Biochemist: The target is a DUF469 domain-containing protein from Cellvibrionales.

Target sequence: MSDSPKRNRRLRKKLYLDEFAIQGFEFACDIKEASQEEYDQFFDALVEVVGSRDLYVNLGDCEGRFYGIVTSGERYGSATEDDIAAIKAALEGQAIAENVEVGGLIDAFYGKRELA

Starting minibinder sequence: SVKRRLERALSQFRGMVEEMEAREEGDYVVVTLRRPARPKSRPRVYESEDFTVELEIEGGLDIITVELRKKAKNLAFNILMAARLVRFMLRLQ

Co-folded model of the target and the binder:
Amino acid sequence: MSDSPKRNRRLRKKLYLDEFAIQGFEFACDIKEASQEEYDQFFDALVEVVGSRDLYVNLGDCEGRFYGIVTSGERYGSATEDDIAAIKAALEGQAIAENVEVGGLIDAFYGKRELA
Amino acid sequence: SVKRRLERALSQFRGMVEEMEAREEGDYVVVTLRRPARPKSRPRVYESEDFTVELEIEGGLDIITVELRKKAKNLAFNILMAARLVRFMLRLQ
Repeated sequence: MSDSPKRNRRLRKKLYLDEFAIQGFEFACDIKEASQEEYDQFFDALVEVVGSRDLYVNLGDCEGRFYGIVTSGERYGSATEDDIAAIKAALEGQAIAENVEVGGLIDAFYGKRELA
Repeated sequence: SVKRRLERALSQFRGMVEEMEAREEGDYVVVTLRRPARPKSRPRVYESEDFTVELEIEGGLDIITVELRKKAKNLAFNILMAARLVRFMLRLQ
């Protein structure tokens, strides 16, 4: 019996594998038709929570829902349970955001996306 | 035109960037905004079926690129969202 060689460290680091894996979480919500000022307030709230907690976020539209993946602002850092609570609170505080769902911690790159 | 409409929606950012240019590329309108990279700038993306907004860092610049399908359904909403996402990216470090 022989062990297969593992991928080298540089490749594991580049691909966020093994010891370089990071955790993040996803969220989704429905955004109502709203005034421009209400949209600005929504995005301002998101900017504030992401910025103040040094988080990193990528956003998208998934089947008509506003969707995001959140990780730490540190390249190899992970999001935390406190970050989940903060994002959830920020979204639920916005009148134009309905049916807010925020997932638990998953591998940010390879984890199963339940809300997408 | 879709190009003119998108340019108008993004014109609010001319004072926040060093360069803003718009062009048509096939089925898309593309607007590129450039500013000196901020200390905590990181690549970011918003992707949807009809438009993409992406922030890249290259050569000491934040480069924000909006790509919008000319024949997108609900064009007014897509333009509104694109403008909000540009604002979002300009405000994040």

The structures and binding effects we discuss are all model predictions, with no experimental measurement behind them.

How does the binder replacement F88D fare?

Structural biologist: It is disfavored by the calculation. F88, on the binder's second helix, nestles among target residues F43, L46, V47, V57 and L59. Aspartate brings a charge to that hydrophobic patch, probably explaining why no reliable binding pose emerges.

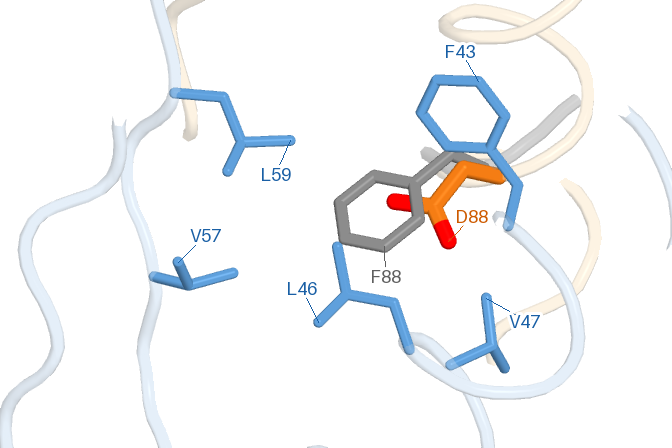
F88D overlaid on the earlier pose, with the old side chain gray, the new one orange, and target residues F43, L46, V47, V57 and L59 blue. Dashes in these pictures mark polar contacts in a single prediction; some don't hold up in repeat predictions, and the text doesn't count them.

Biochemist: What about R42G, in a binder loop?

Structural biologist: That scores below the starting design. R42 lies against target Y56 and G73 and hydrogen-bonds to the G73 backbone. Glycine has no side chain to do this, and the binder's placement becomes uncertain.

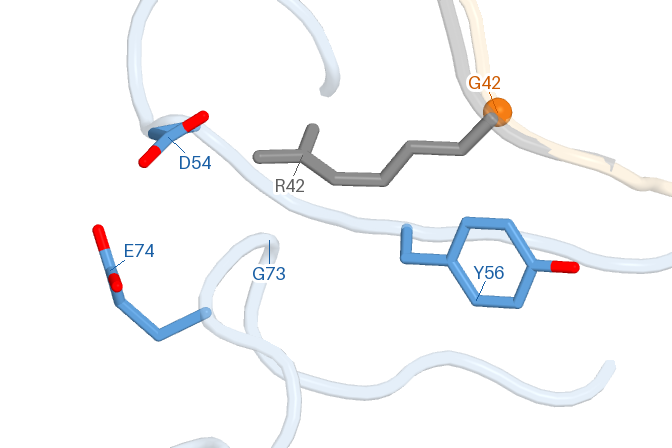
R42G overlaid on the earlier pose, near target Y56 and G73.

Biochemist: And R42T?

Structural biologist: It is also predicted to be harmful. Threonine can hydrogen-bond but may be too short to reach target G73; there is no dependable pose to check.

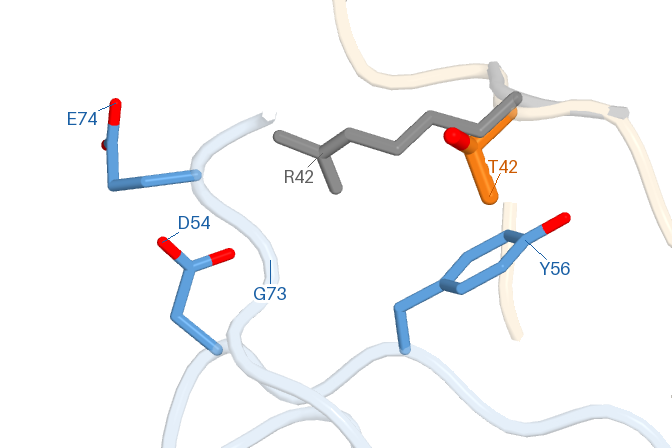
R42T overlaid on the earlier pose, near target Y56 and G73.

Biochemist: What does R42I do?

Structural biologist: This design is expected to be a weaker binder too, with its placement unresolved. Isoleucine offers hydrophobic surface but no side-chain hydrogen bond. All three replacements suggest that arginine's reach and polar tip matter here, and the start remains the running best.

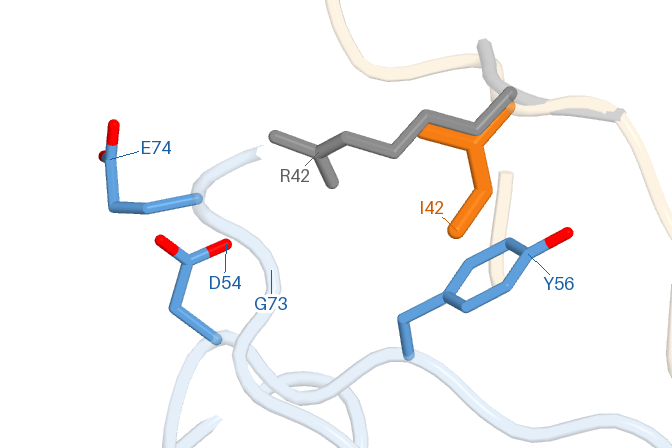
R42I overlaid on the earlier pose, near target Y56 and G73.

Biochemist: How about L80M, on the second helix?

Structural biologist: It scores far above the start and becomes the running best. Both leucine and methionine rest against target Y39, while binder R42 loses its packing against target G73. Flexible methionine may fit the aromatic ring better, but the contacts do not explain so large a gain.

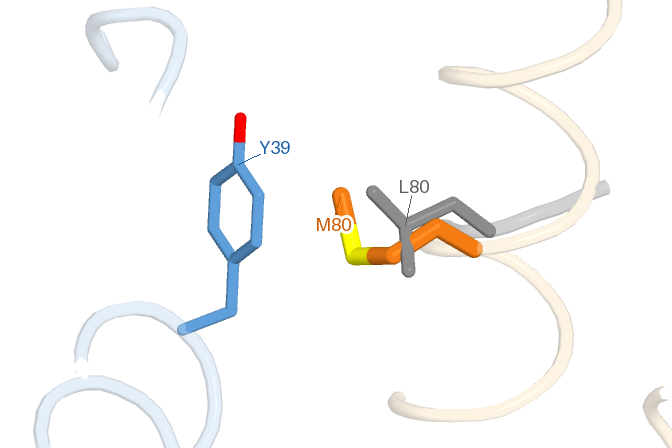
L80M beside target Y39.

Biochemist: With M80 carried forward, what comes of P43V plus S48K?

Structural biologist: The pair is strongly disfavored, and no convincing complex emerges. In the loops flanking the binder's third strand, P43 makes a backbone hydrogen bond to target Y56, and S48 touches target D61. Losing proline could loosen a loop, or lysine could fit poorly; their effects cannot be separated.

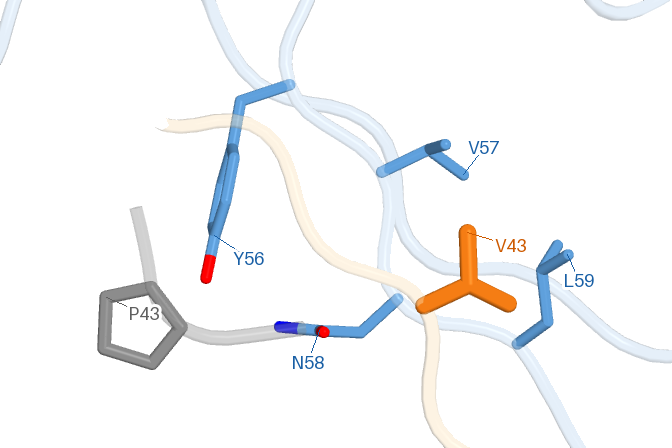
P43V overlaid on the earlier pose, along target Y56 to L59.

Biochemist: And S48Q with R84E?

Structural biologist: They are predicted to be very harmful, leaving the pose in doubt. On the binder helix, R84 contacts target F43 and forms a salt bridge with target D40. Glutamate would plausibly repel D40, although glutamine beside target D61 may contribute as well.

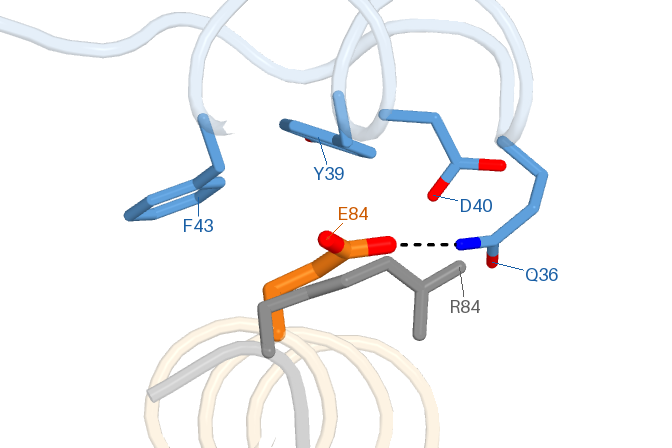
R84E with target Q36, Y39, D40 and F43.

Biochemist: What about V45S together with M80K?

Structural biologist: That design scores far below the running best and cannot be placed reliably. V45, on the binder's third strand, leans on target N58, while M80 meets target Y39. Serine offers less packing surface and lysine adds charge to a hydrophobic contact, but this design isolates neither.

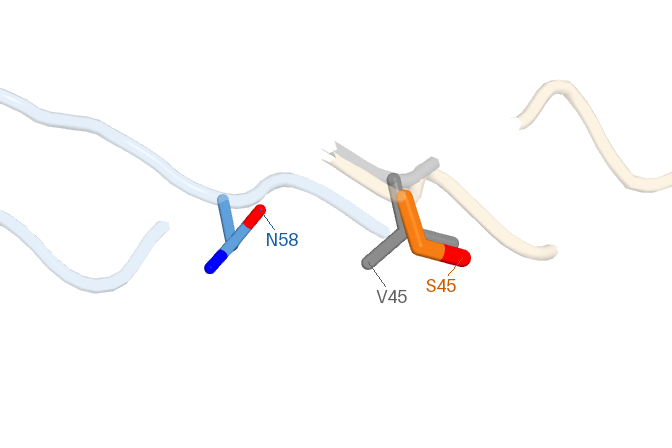
V45S overlaid on the earlier pose, beside target N58.

Biochemist: How does R44I, on that same strand, compare?

Structural biologist: It is favored by the calculation and joins M80 in the running best. Arginine lies against target Y56, whereas isoleucine contacts target V57. Its branched, hydrophobic side chain probably suits both the strand and that neighbor. Elsewhere, binder R84 gains contact with target Q36, and binder L92 loses contact with target V47.

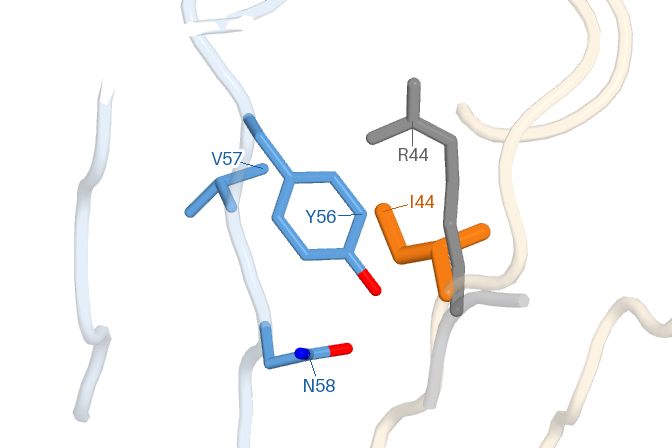
R44I with target Y56, V57 and N58.

Biochemist: What happens with Y46V?

Structural biologist: It is expected to give a much weaker binder. From the third strand, Y46 spreads across target L59, G60 and F66. Valine is probably too small to cover that surface, though the variant has no trustworthy pose.

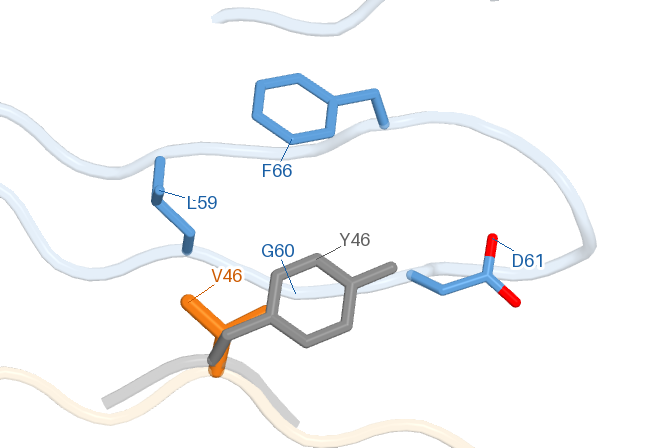
Y46V overlaid on the earlier pose, near target L59, G60 and F66.

Biochemist: And I44H?

Structural biologist: The calculation strongly disfavors it. Histidine trades packing against target V57 for contact with target Y56 and a hydrogen bond to the V57 backbone, while binder V45 stops packing against target N58. Since arginine also trails isoleucine, hydrophobic contact with V57 seems more valuable here than a polar group.

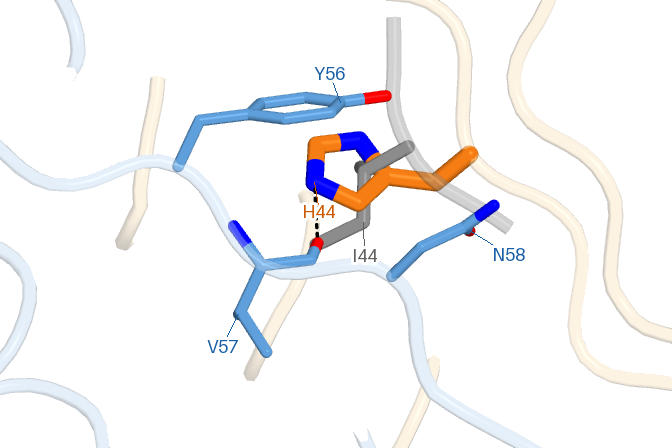
I44H with target Y56, V57 and N58.

Biochemist: Back on the helix, what does M80W do?

Structural biologist: It scores far below the running best. Tryptophan keeps the contact with target Y39 and adds target Q36, but binder R84 loses its packing against Q36 and target F43. Binder Y46 and S48 also gain hydrogen bonds to target D61, so new contacts need not mean improvement. The bulky ring may disturb how the helix sits.

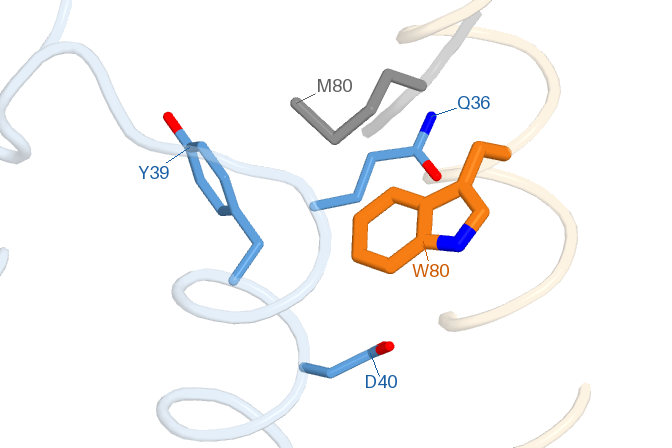
M80W with target Q36, Y39 and D40.

Biochemist: How about F88E combined with R91W?

Structural biologist: The combination is predicted to be very harmful, with no credible bound arrangement. Glutamate brings charge to the hydrophobic patch that binder F88 covers. Farther along the helix, R91 touches target V47 and forms a salt bridge with target D44, which tryptophan cannot make. Either loss could matter.

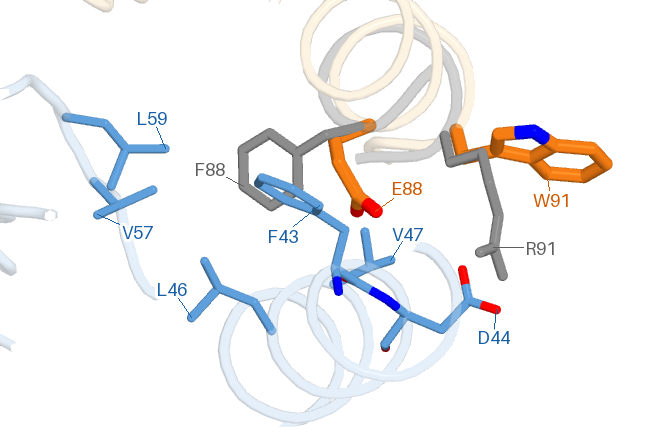
F88E and R91W overlaid on the earlier pose, with target F43, D44, L46, V47, V57 and L59.

Biochemist: What about F77R with R84A?

Structural biologist: That pair is strongly favored, and both helix replacements enter the running best. F77 rests on target Y39, whereas R77 hydrogen-bonds to Y39 and to the backbone of target I31. A84 gives up arginine's contact with target Q36 and salt bridge to D40, and sits against Y39 and F43.

Binder M80 also gains packing and a backbone hydrogen bond with target Q36, and binder M81 now reaches Y39. A small residue may let the helix settle closer while R77 anchors it, but neither replacement can take the credit alone.

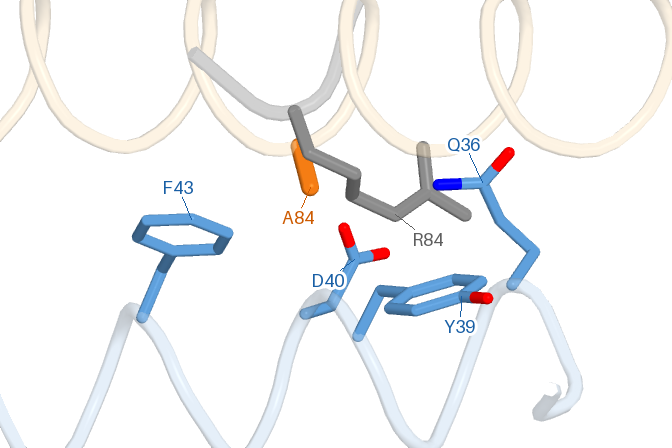
R84A with target Q36, Y39, D40 and F43.

Biochemist: On that background, how does V45T fare?

Structural biologist: It is predicted to be harmless, scoring about level with the running best, which keeps valine. Threonine loses the packing against target N58 but preserves the backbone hydrogen bonds to N58 and L59.

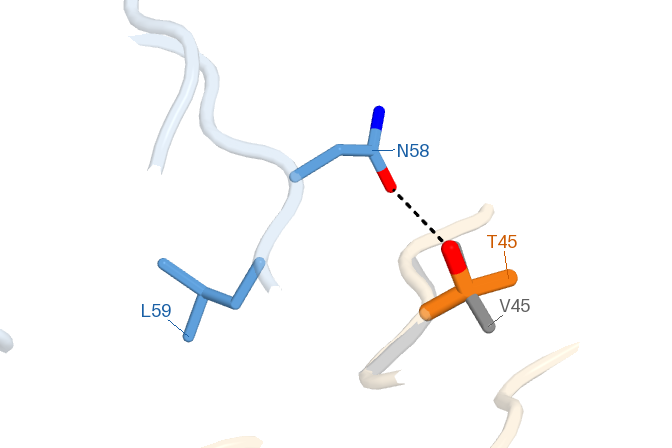
V45T beside target N58 and L59.

Biochemist: And V45S by itself?

Structural biologist: It also scores about the same, so valine stays. Serine keeps those backbone bonds and swaps packing for another hydrogen bond to target N58, while binder S48 gains contact with target D61. Position 45 seems to work mainly through its backbone. That points toward M80K as the problem in the earlier pair, although the background differs.

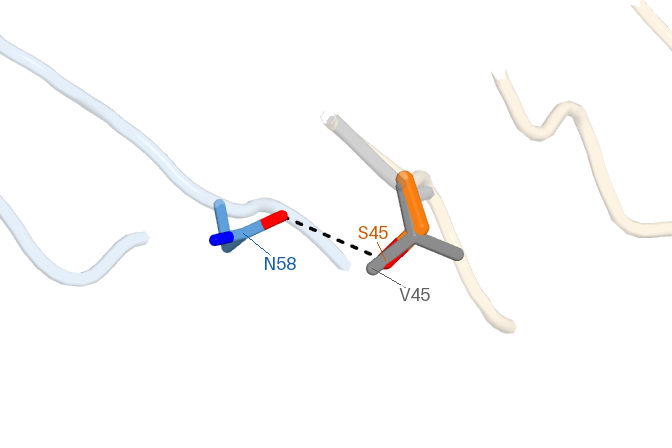
V45S beside target N58.

Biochemist: What comes of Y46G plus R77H?

Structural biologist: The design is expected to be a far weaker binder. Glycine only grazes target L59, where tyrosine covers L59, G60 and F66. Along the binder strand, I44 and V45 lose their packing, and V45 loses its backbone bond to L59. H77 keeps a hydrogen bond to target Y39 and touches E33, but loses the bond to I31. A loosened strand is a plausible cause, though both replacements may contribute.

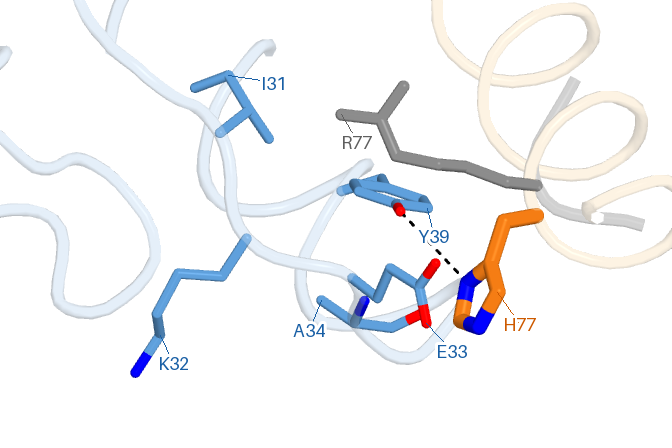
R77H with target I31, E33 and Y39.

Biochemist: Which design ranks highest overall?

Structural biologist: The one carrying R44I, F77R, L80M and R84A. It scores far above the start, and its interface is predicted with confidence.

Its sequence: SVKRRLERALSQFRGMVEEMEAREEGDYVVVTLRRPARPKSRPIVYESEDFTVELEIEGGLDIITVELRKKAKNLARNIMMAAALVRFMLRLQ

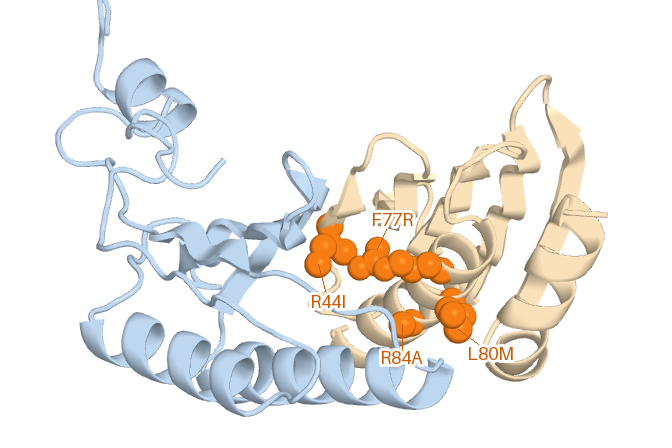
The whole final complex, with the target pale blue, the binder pale orange, and side chains that differ from the start as orange spheres.

Biochemist: So what does this target want from a binder?

Structural biologist: The predictions favor a strand and a helix working together. The binder strand pairs its backbone with target L59 and D61, presenting hydrophobic I44 and aromatic Y46, with long, polar R42 in the preceding loop. Position 45 accepts valine, threonine or serine.

On the helix, they favor aromatic F88 in the patch around target F43, flexible M80 against target Y39, and hydrogen-bonding R77 combined with small A84. Binder R87 and R91 form modelled salt bridges with target D44, though neither is varied alone.

They argue against shortening R42 or Y46, placing arginine or histidine at 44, enlarging M80 to tryptophan, or putting an acid at 88. Lysine at 80 and glutamate at 84 also look risky, though that evidence comes only from paired replacements.